The target was the chaperone protein DnaK from Peptoniphilus.

Target sequence: MIEKEEVEELCKLIEINKKNKFKGKLKVGVDLGTSNIVLVVLDSRNKLIAAKSCKSKVVKDGIVVDYIQAVQVVRKLKLELEEELNTTLDVASCAIPPGIHKSSIRIIENVVESSGFKVSVVLDEPTAAATVLEIKEGAIVDLGGGTTGISILNDSKIIFTADEPTGGSHMTLTIAGYYNIDFDEAEKIKIDMKREREVFVIIKPVLEKMAYITKNFIKDFSVNKIYLVGGASNFNGIEEIFNTITGIKTERAKNPHLITPLGIAKNC

Starting minibinder sequence: QRLSEIARFFLFLAHALKQFAPDDPEAQELARRARRGEVSQSSMDAVDRIIERHGLDWDDVLAALRDFYERHGDDSEYYDALIR

All structures and binding outcomes described here were computed, and none was measured.

## Mutant 1: S42E

The predicted binding outlook for S42E was likely neutral. Binder residue 42, in helix 3, made no consistent contact with the target as either serine or glutamate, so the added charge apparently had nothing to act on. The starting design remained the parent sequence, the best so far and the basis for the next mutant.

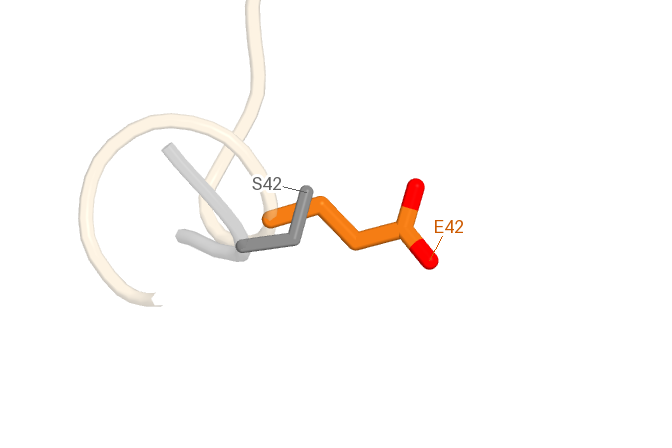
S42E, with no target residue near enough to draw; in the close-ups, the old side chain is gray, the new one orange and target residues blue. Dashes in these pictures mark polar contacts in a single prediction; the description keeps to bonds found in a majority of the models.

## Mutant 2: I6R

The I6R mutant was predicted to bind less strongly than the parent sequence. In binder helix 1, I6 had rested against the target's loop residue V65 and shared a backbone hydrogen bond with it. With arginine, the complex could not be modelled reliably. A long, charged side chain was probably a poor match for this nonpolar spot, and I6 was kept.

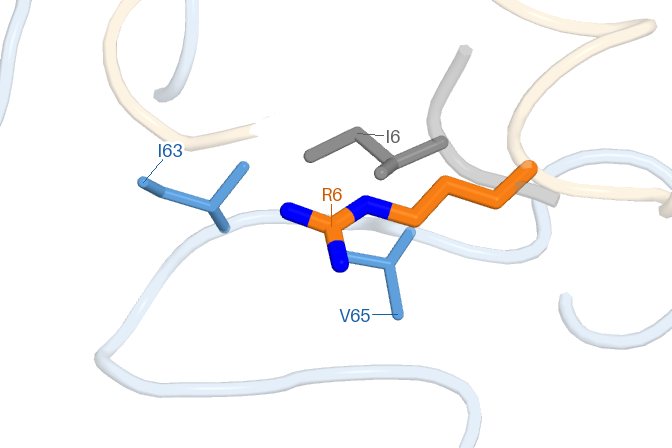
I6R beside target residues I63 and V65.

## Mutant 3: D45A

Once D45A was introduced, the design became a tighter binder in the prediction. D45, in binder helix 3, had formed a hydrogen bond with the target's H101, which alanine only grazed.

Contacts also changed along helix 1. Binder E5 left the like-charged target D66, formed a salt bridge with target K60 and settled against V65. Binder F9 gained contact with target I63, while binder I6 lost its backbone hydrogen bond. The better charge pairing and new nonpolar contacts may have outweighed the lost hydrogen bonds. D45A was carried forward.

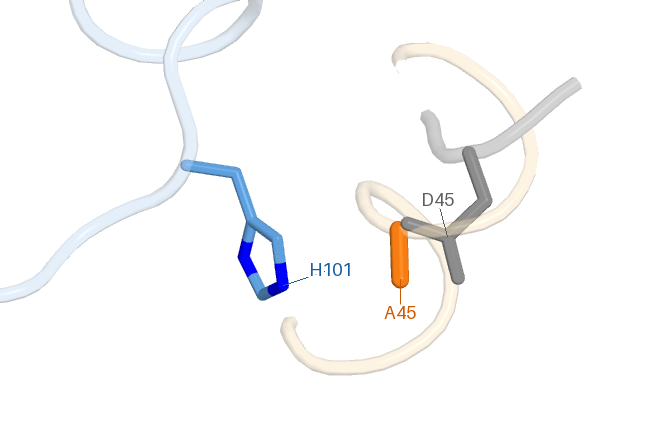
D45A beside target residue H101.

## Mutant 4: M44Q

Introducing M44Q severely compromised the predicted affinity. M44, in binder helix 3, had lain against the target's H101, S103 and S104, where a loop runs into a helix. The glutamine mutant gave no dependable bound structure. Glutamine is close to methionine in length but ends in a polar amide, which suggested that this site needed a nonpolar side chain despite its polar neighbours. The substitution was dropped.

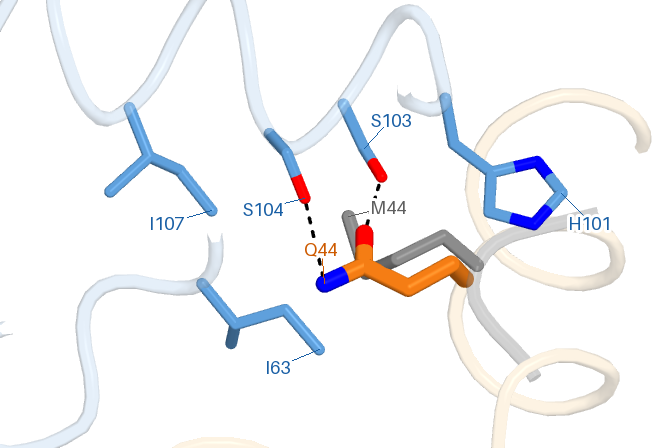
M44Q among target residues I63, H101, S103, S104 and I107.

## Mutant 5: R66Y

For R66Y, the predicted effect on binding was likely negative. R66, in binder helix 4, had both leaned on the target's Y67 and I68 and made a hydrogen bond to Y67. Tyrosine kept the packing but not the hydrogen bond, and a new contact between binder I6 and target D61 did not compensate. Arginine's pairing of a long aliphatic stem with a polar tip seemed the better fit, and it was retained.

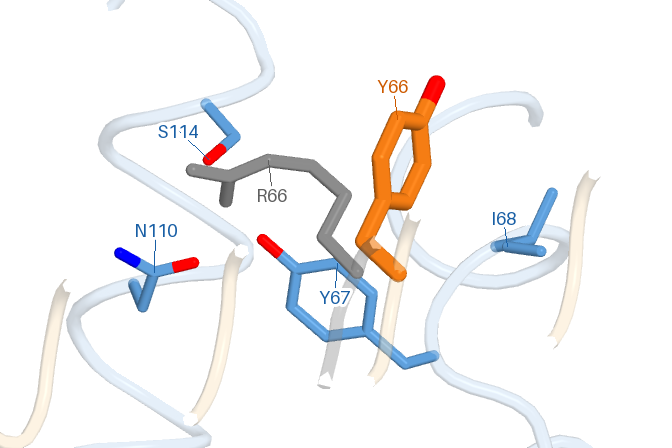
R66Y with target residues Y67, I68, N110 and S114.

## Mutant 6: I51L

The I51L mutant was expected to bind about as strongly as the parent sequence. Both isomers, in binder helix 3, only brushed the target's S103. Elsewhere, binder Q41 and W58 gained hydrogen bonds to the backbone of target G62 and S103, respectively, and binder L62 met target I107. Binder D48 lost its hydrogen bond to the backbone of target K102. These changes brought no clear net benefit, and I51L was not adopted.

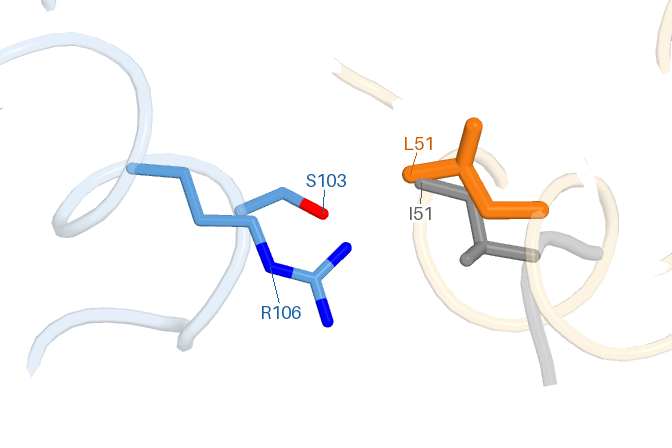
I51L near target residues S103 and R106.

## Mutant 7: F9K

With F9K in place, the design was modelled as a weaker binder. F9, in binder helix 1, had covered the target's I63 and I107. Lysine instead lay against target D66 and formed a salt bridge with it. Binder E5 lost its contacts with target K60 and V65, and binder F10 lost target I63.

New contacts appeared, including binder M44 with target I63 and binder L65 with target Y67. Even so, the new salt bridge appeared to be a poor trade for an aromatic ring on a hydrophobic patch. F9 stayed.

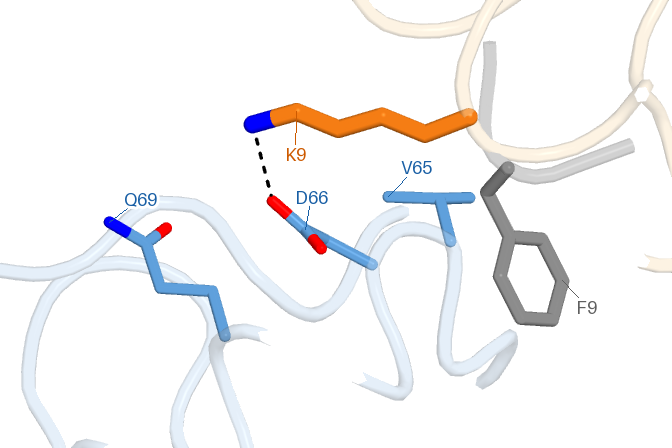
F9K with target residues V65, D66 and Q69, the old binder laid onto the new pose.

## Mutant 8: M44W

M44W lowered the computed affinity. Methionine's fit against the target's H101, S103 and S104 gave way to an uncertain binding arrangement, so no new contacts could be assigned. Tryptophan is largely nonpolar, but its double ring may have been too bulky for the site. The parent sequence was unchanged.

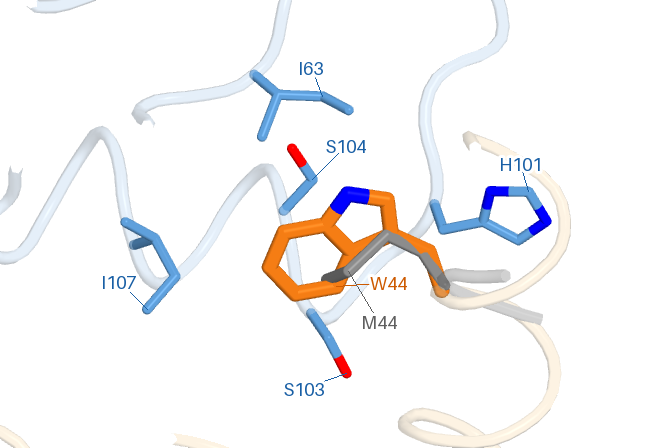
M44W among target residues I63, H101, S103, S104 and I107.

## Mutant 9: Y69V

The computed outlook for Y69V was likely unfavourable. Y69, in binder helix 4, had sat against the target's I68, and valine touched both Y67 and I68, so the local contacts did not explain the loss.

The cost may have arisen in helix 1. Binder E5 gave up target K60 and V65 and returned to the like-charged target D66, while binder F9 moved from target I63 to Y67. The larger tyrosine possibly helped hold the binder in a better orientation, and it was kept.

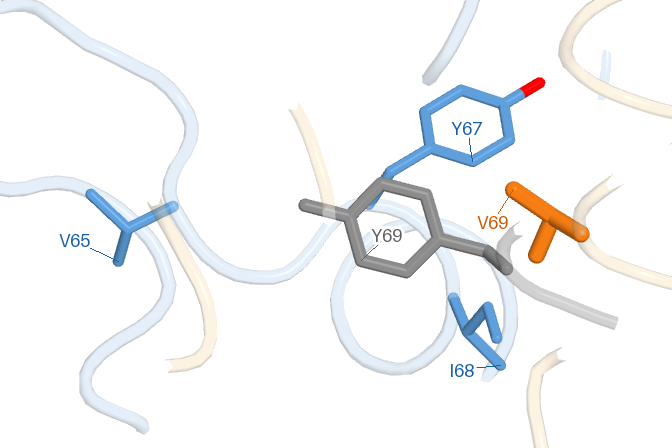
Y69V with target residues V65, Y67 and I68.

## Mutant 10: D74Q

The D74Q mutant was predicted to bind more strongly than the parent sequence. Position 74 lay in a binder loop, and neither aspartate nor glutamine made lasting contact with the target. The substitution removed a negative charge, but the contacts offered no explanation for the gain. D74Q joined D45A in the parent sequence.

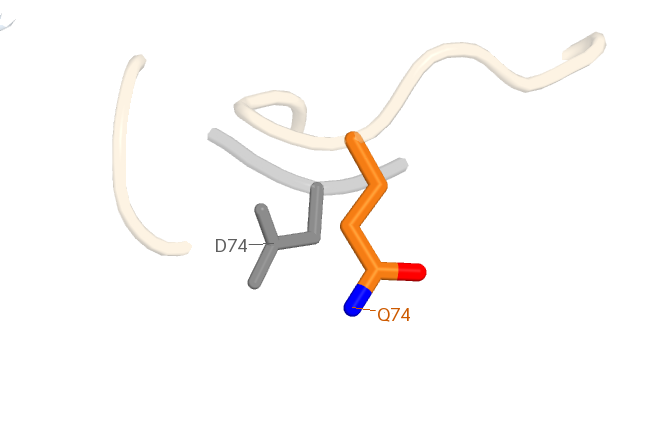
D74Q, with no target residue close enough to be drawn.

## Mutant 11: M44Q

When M44Q was introduced into the updated parent sequence, it made a far weaker binder by prediction. Binder M44 had still been seated on the target's H101, S103 and S104, and glutamine again left the complex without a reliable model. The repeat supported the inference that a polar amide could not replace nonpolar packing here. The mutant was discarded.

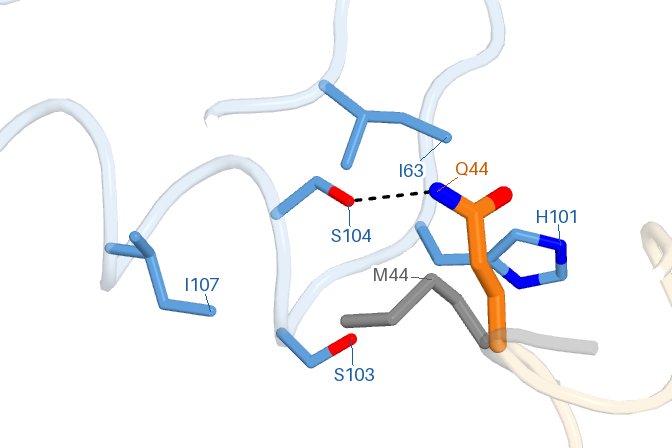
M44Q in the updated binder, with target residues I63, H101, S103, S104 and I107.

## Mutant 12: R66L

R66L gave a reduced predicted affinity. Leucine preserved the binder's contact with the target's Y67 and I68 but could not supply arginine's hydrogen bond to Y67. As with tyrosine, packing alone seemed insufficient, and R66 remained.

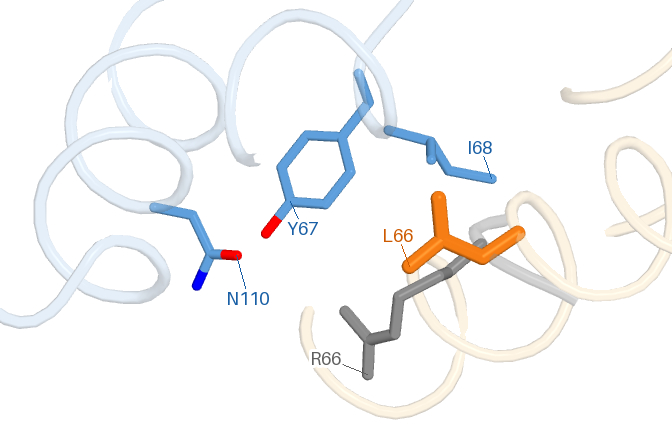
R66L with target residues Y67, I68 and N110.

## Mutant 13: R66D

The modelled effect of R66D on binding was likely negative. Aspartate formed hydrogen bonds with the target's Y67 and S114 but lost arginine's packing against Y67 and I68, and the binder shifted on the target.

Binder I6 regained its backbone hydrogen bond with target V65, but binder E5 left V65 for the like-charged target D66. Binder F9 lost target I63, and binder D48 lost its bond to the backbone of target K102. Together with R66Y and R66L, this suggested that the position needed both packing and hydrogen bonding. Arginine, which supplied both, was kept.

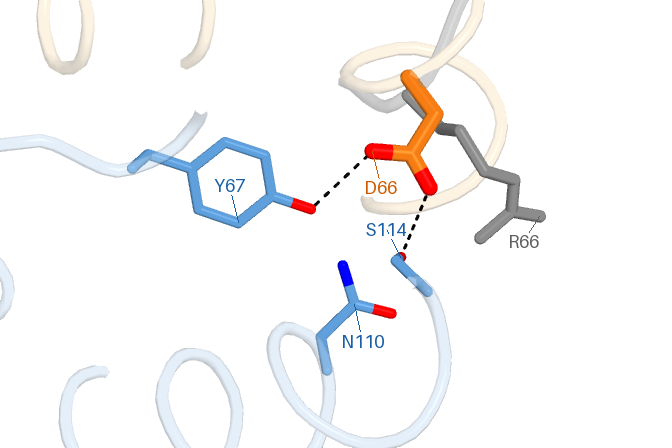
R66D with target residues Y67, N110 and S114, the old binder laid onto the new pose.

## Mutant 14: M44F

The M44F mutant was computed to bind more tightly than the parent sequence. Phenylalanine kept methionine's contacts with the target's H101, S103 and S104 and also reached I63 and I107. Binder Q41 gained a hydrogen bond to the backbone of target G62.

The single ring seemed to suit the site, being nonpolar where glutamine was polar, smaller than tryptophan, and broad enough to span both target isoleucines. M44F was carried forward.

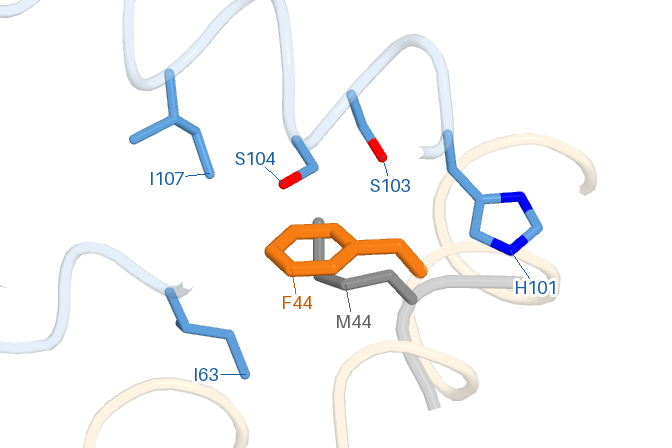
M44F among target residues I63, H101, S103, S104 and I107.

## Mutant 15: W58F

Once W58F was added, the design became a stronger binder in the model. Both aromatic side chains, in binder helix 4, lay against the target's helical residues S103, R106 and I107. The differences came elsewhere: binder L62 gained contact with target I107, and binder Q41 formed a hydrogen bond to the backbone of target D61. The smaller ring may have let the binder settle more closely. W58F was adopted.

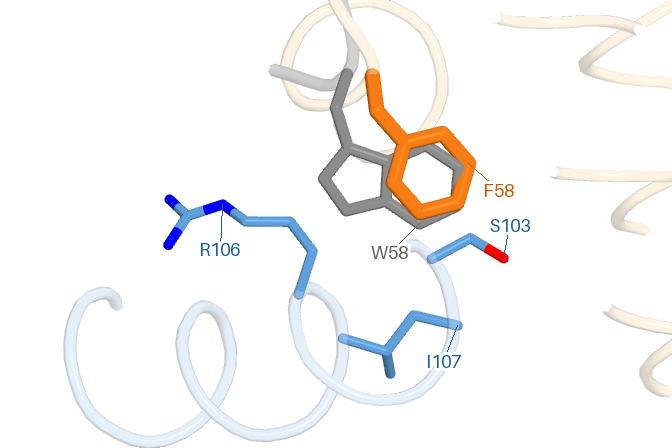
W58F against target residues S103, R106 and I107.

## The best design

The best design carried M44F/D45A/W58F/D74Q. It was predicted to bind far better than the starting design, and its interface was modelled with confidence.

Final sequence: QRLSEIARFFLFLAHALKQFAPDDPEAQELARRARRGEVSQSSFAAVDRIIERHGLDFDDVLAALRDFYERHGQDSEYYDALIR

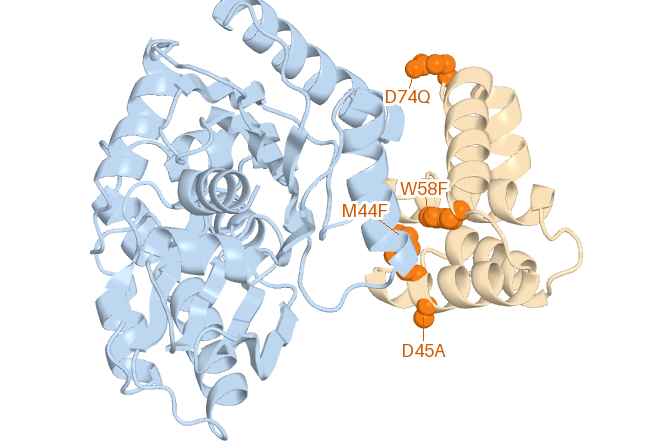
The whole final complex, with the target pale blue, the binder pale orange and the side chains that differ from the start as orange spheres.

## What the target wants from a binder

The predictions favoured nonpolar coverage of the target's I63, V65 and I107, supplied by binder I6, F9 and F44. Phenylalanine was the best residue tried at binder position 44, and it was preferred to tryptophan at position 58, where it joined L62 against the target helix bearing R106 and I107. At the target's Y67 and I68, the predictions favoured binder R66, which both packed and hydrogen bonded, alongside the large ring of binder Y69.

Polar contacts surrounded this core in the final model. Binder E5 and D59 formed salt bridges with target K60 and R106, respectively. Binder Q41 bonded to the target backbone at D61 and G62, and binder D48 did so at K102 and S103. These residues were not substituted, so their individual worth was untested. Alanine was favoured over aspartate at binder position 45, as was glutamine at 74, the latter for no evident structural reason.

The predictions argued against positive charges at binder positions 6 and 9, glutamine or tryptophan at 44, valine at 69, and replacements at 66 that offered only packing or only hydrogen bonding. They also tended to disfavour arrangements that left binder E5 beside the target's D66.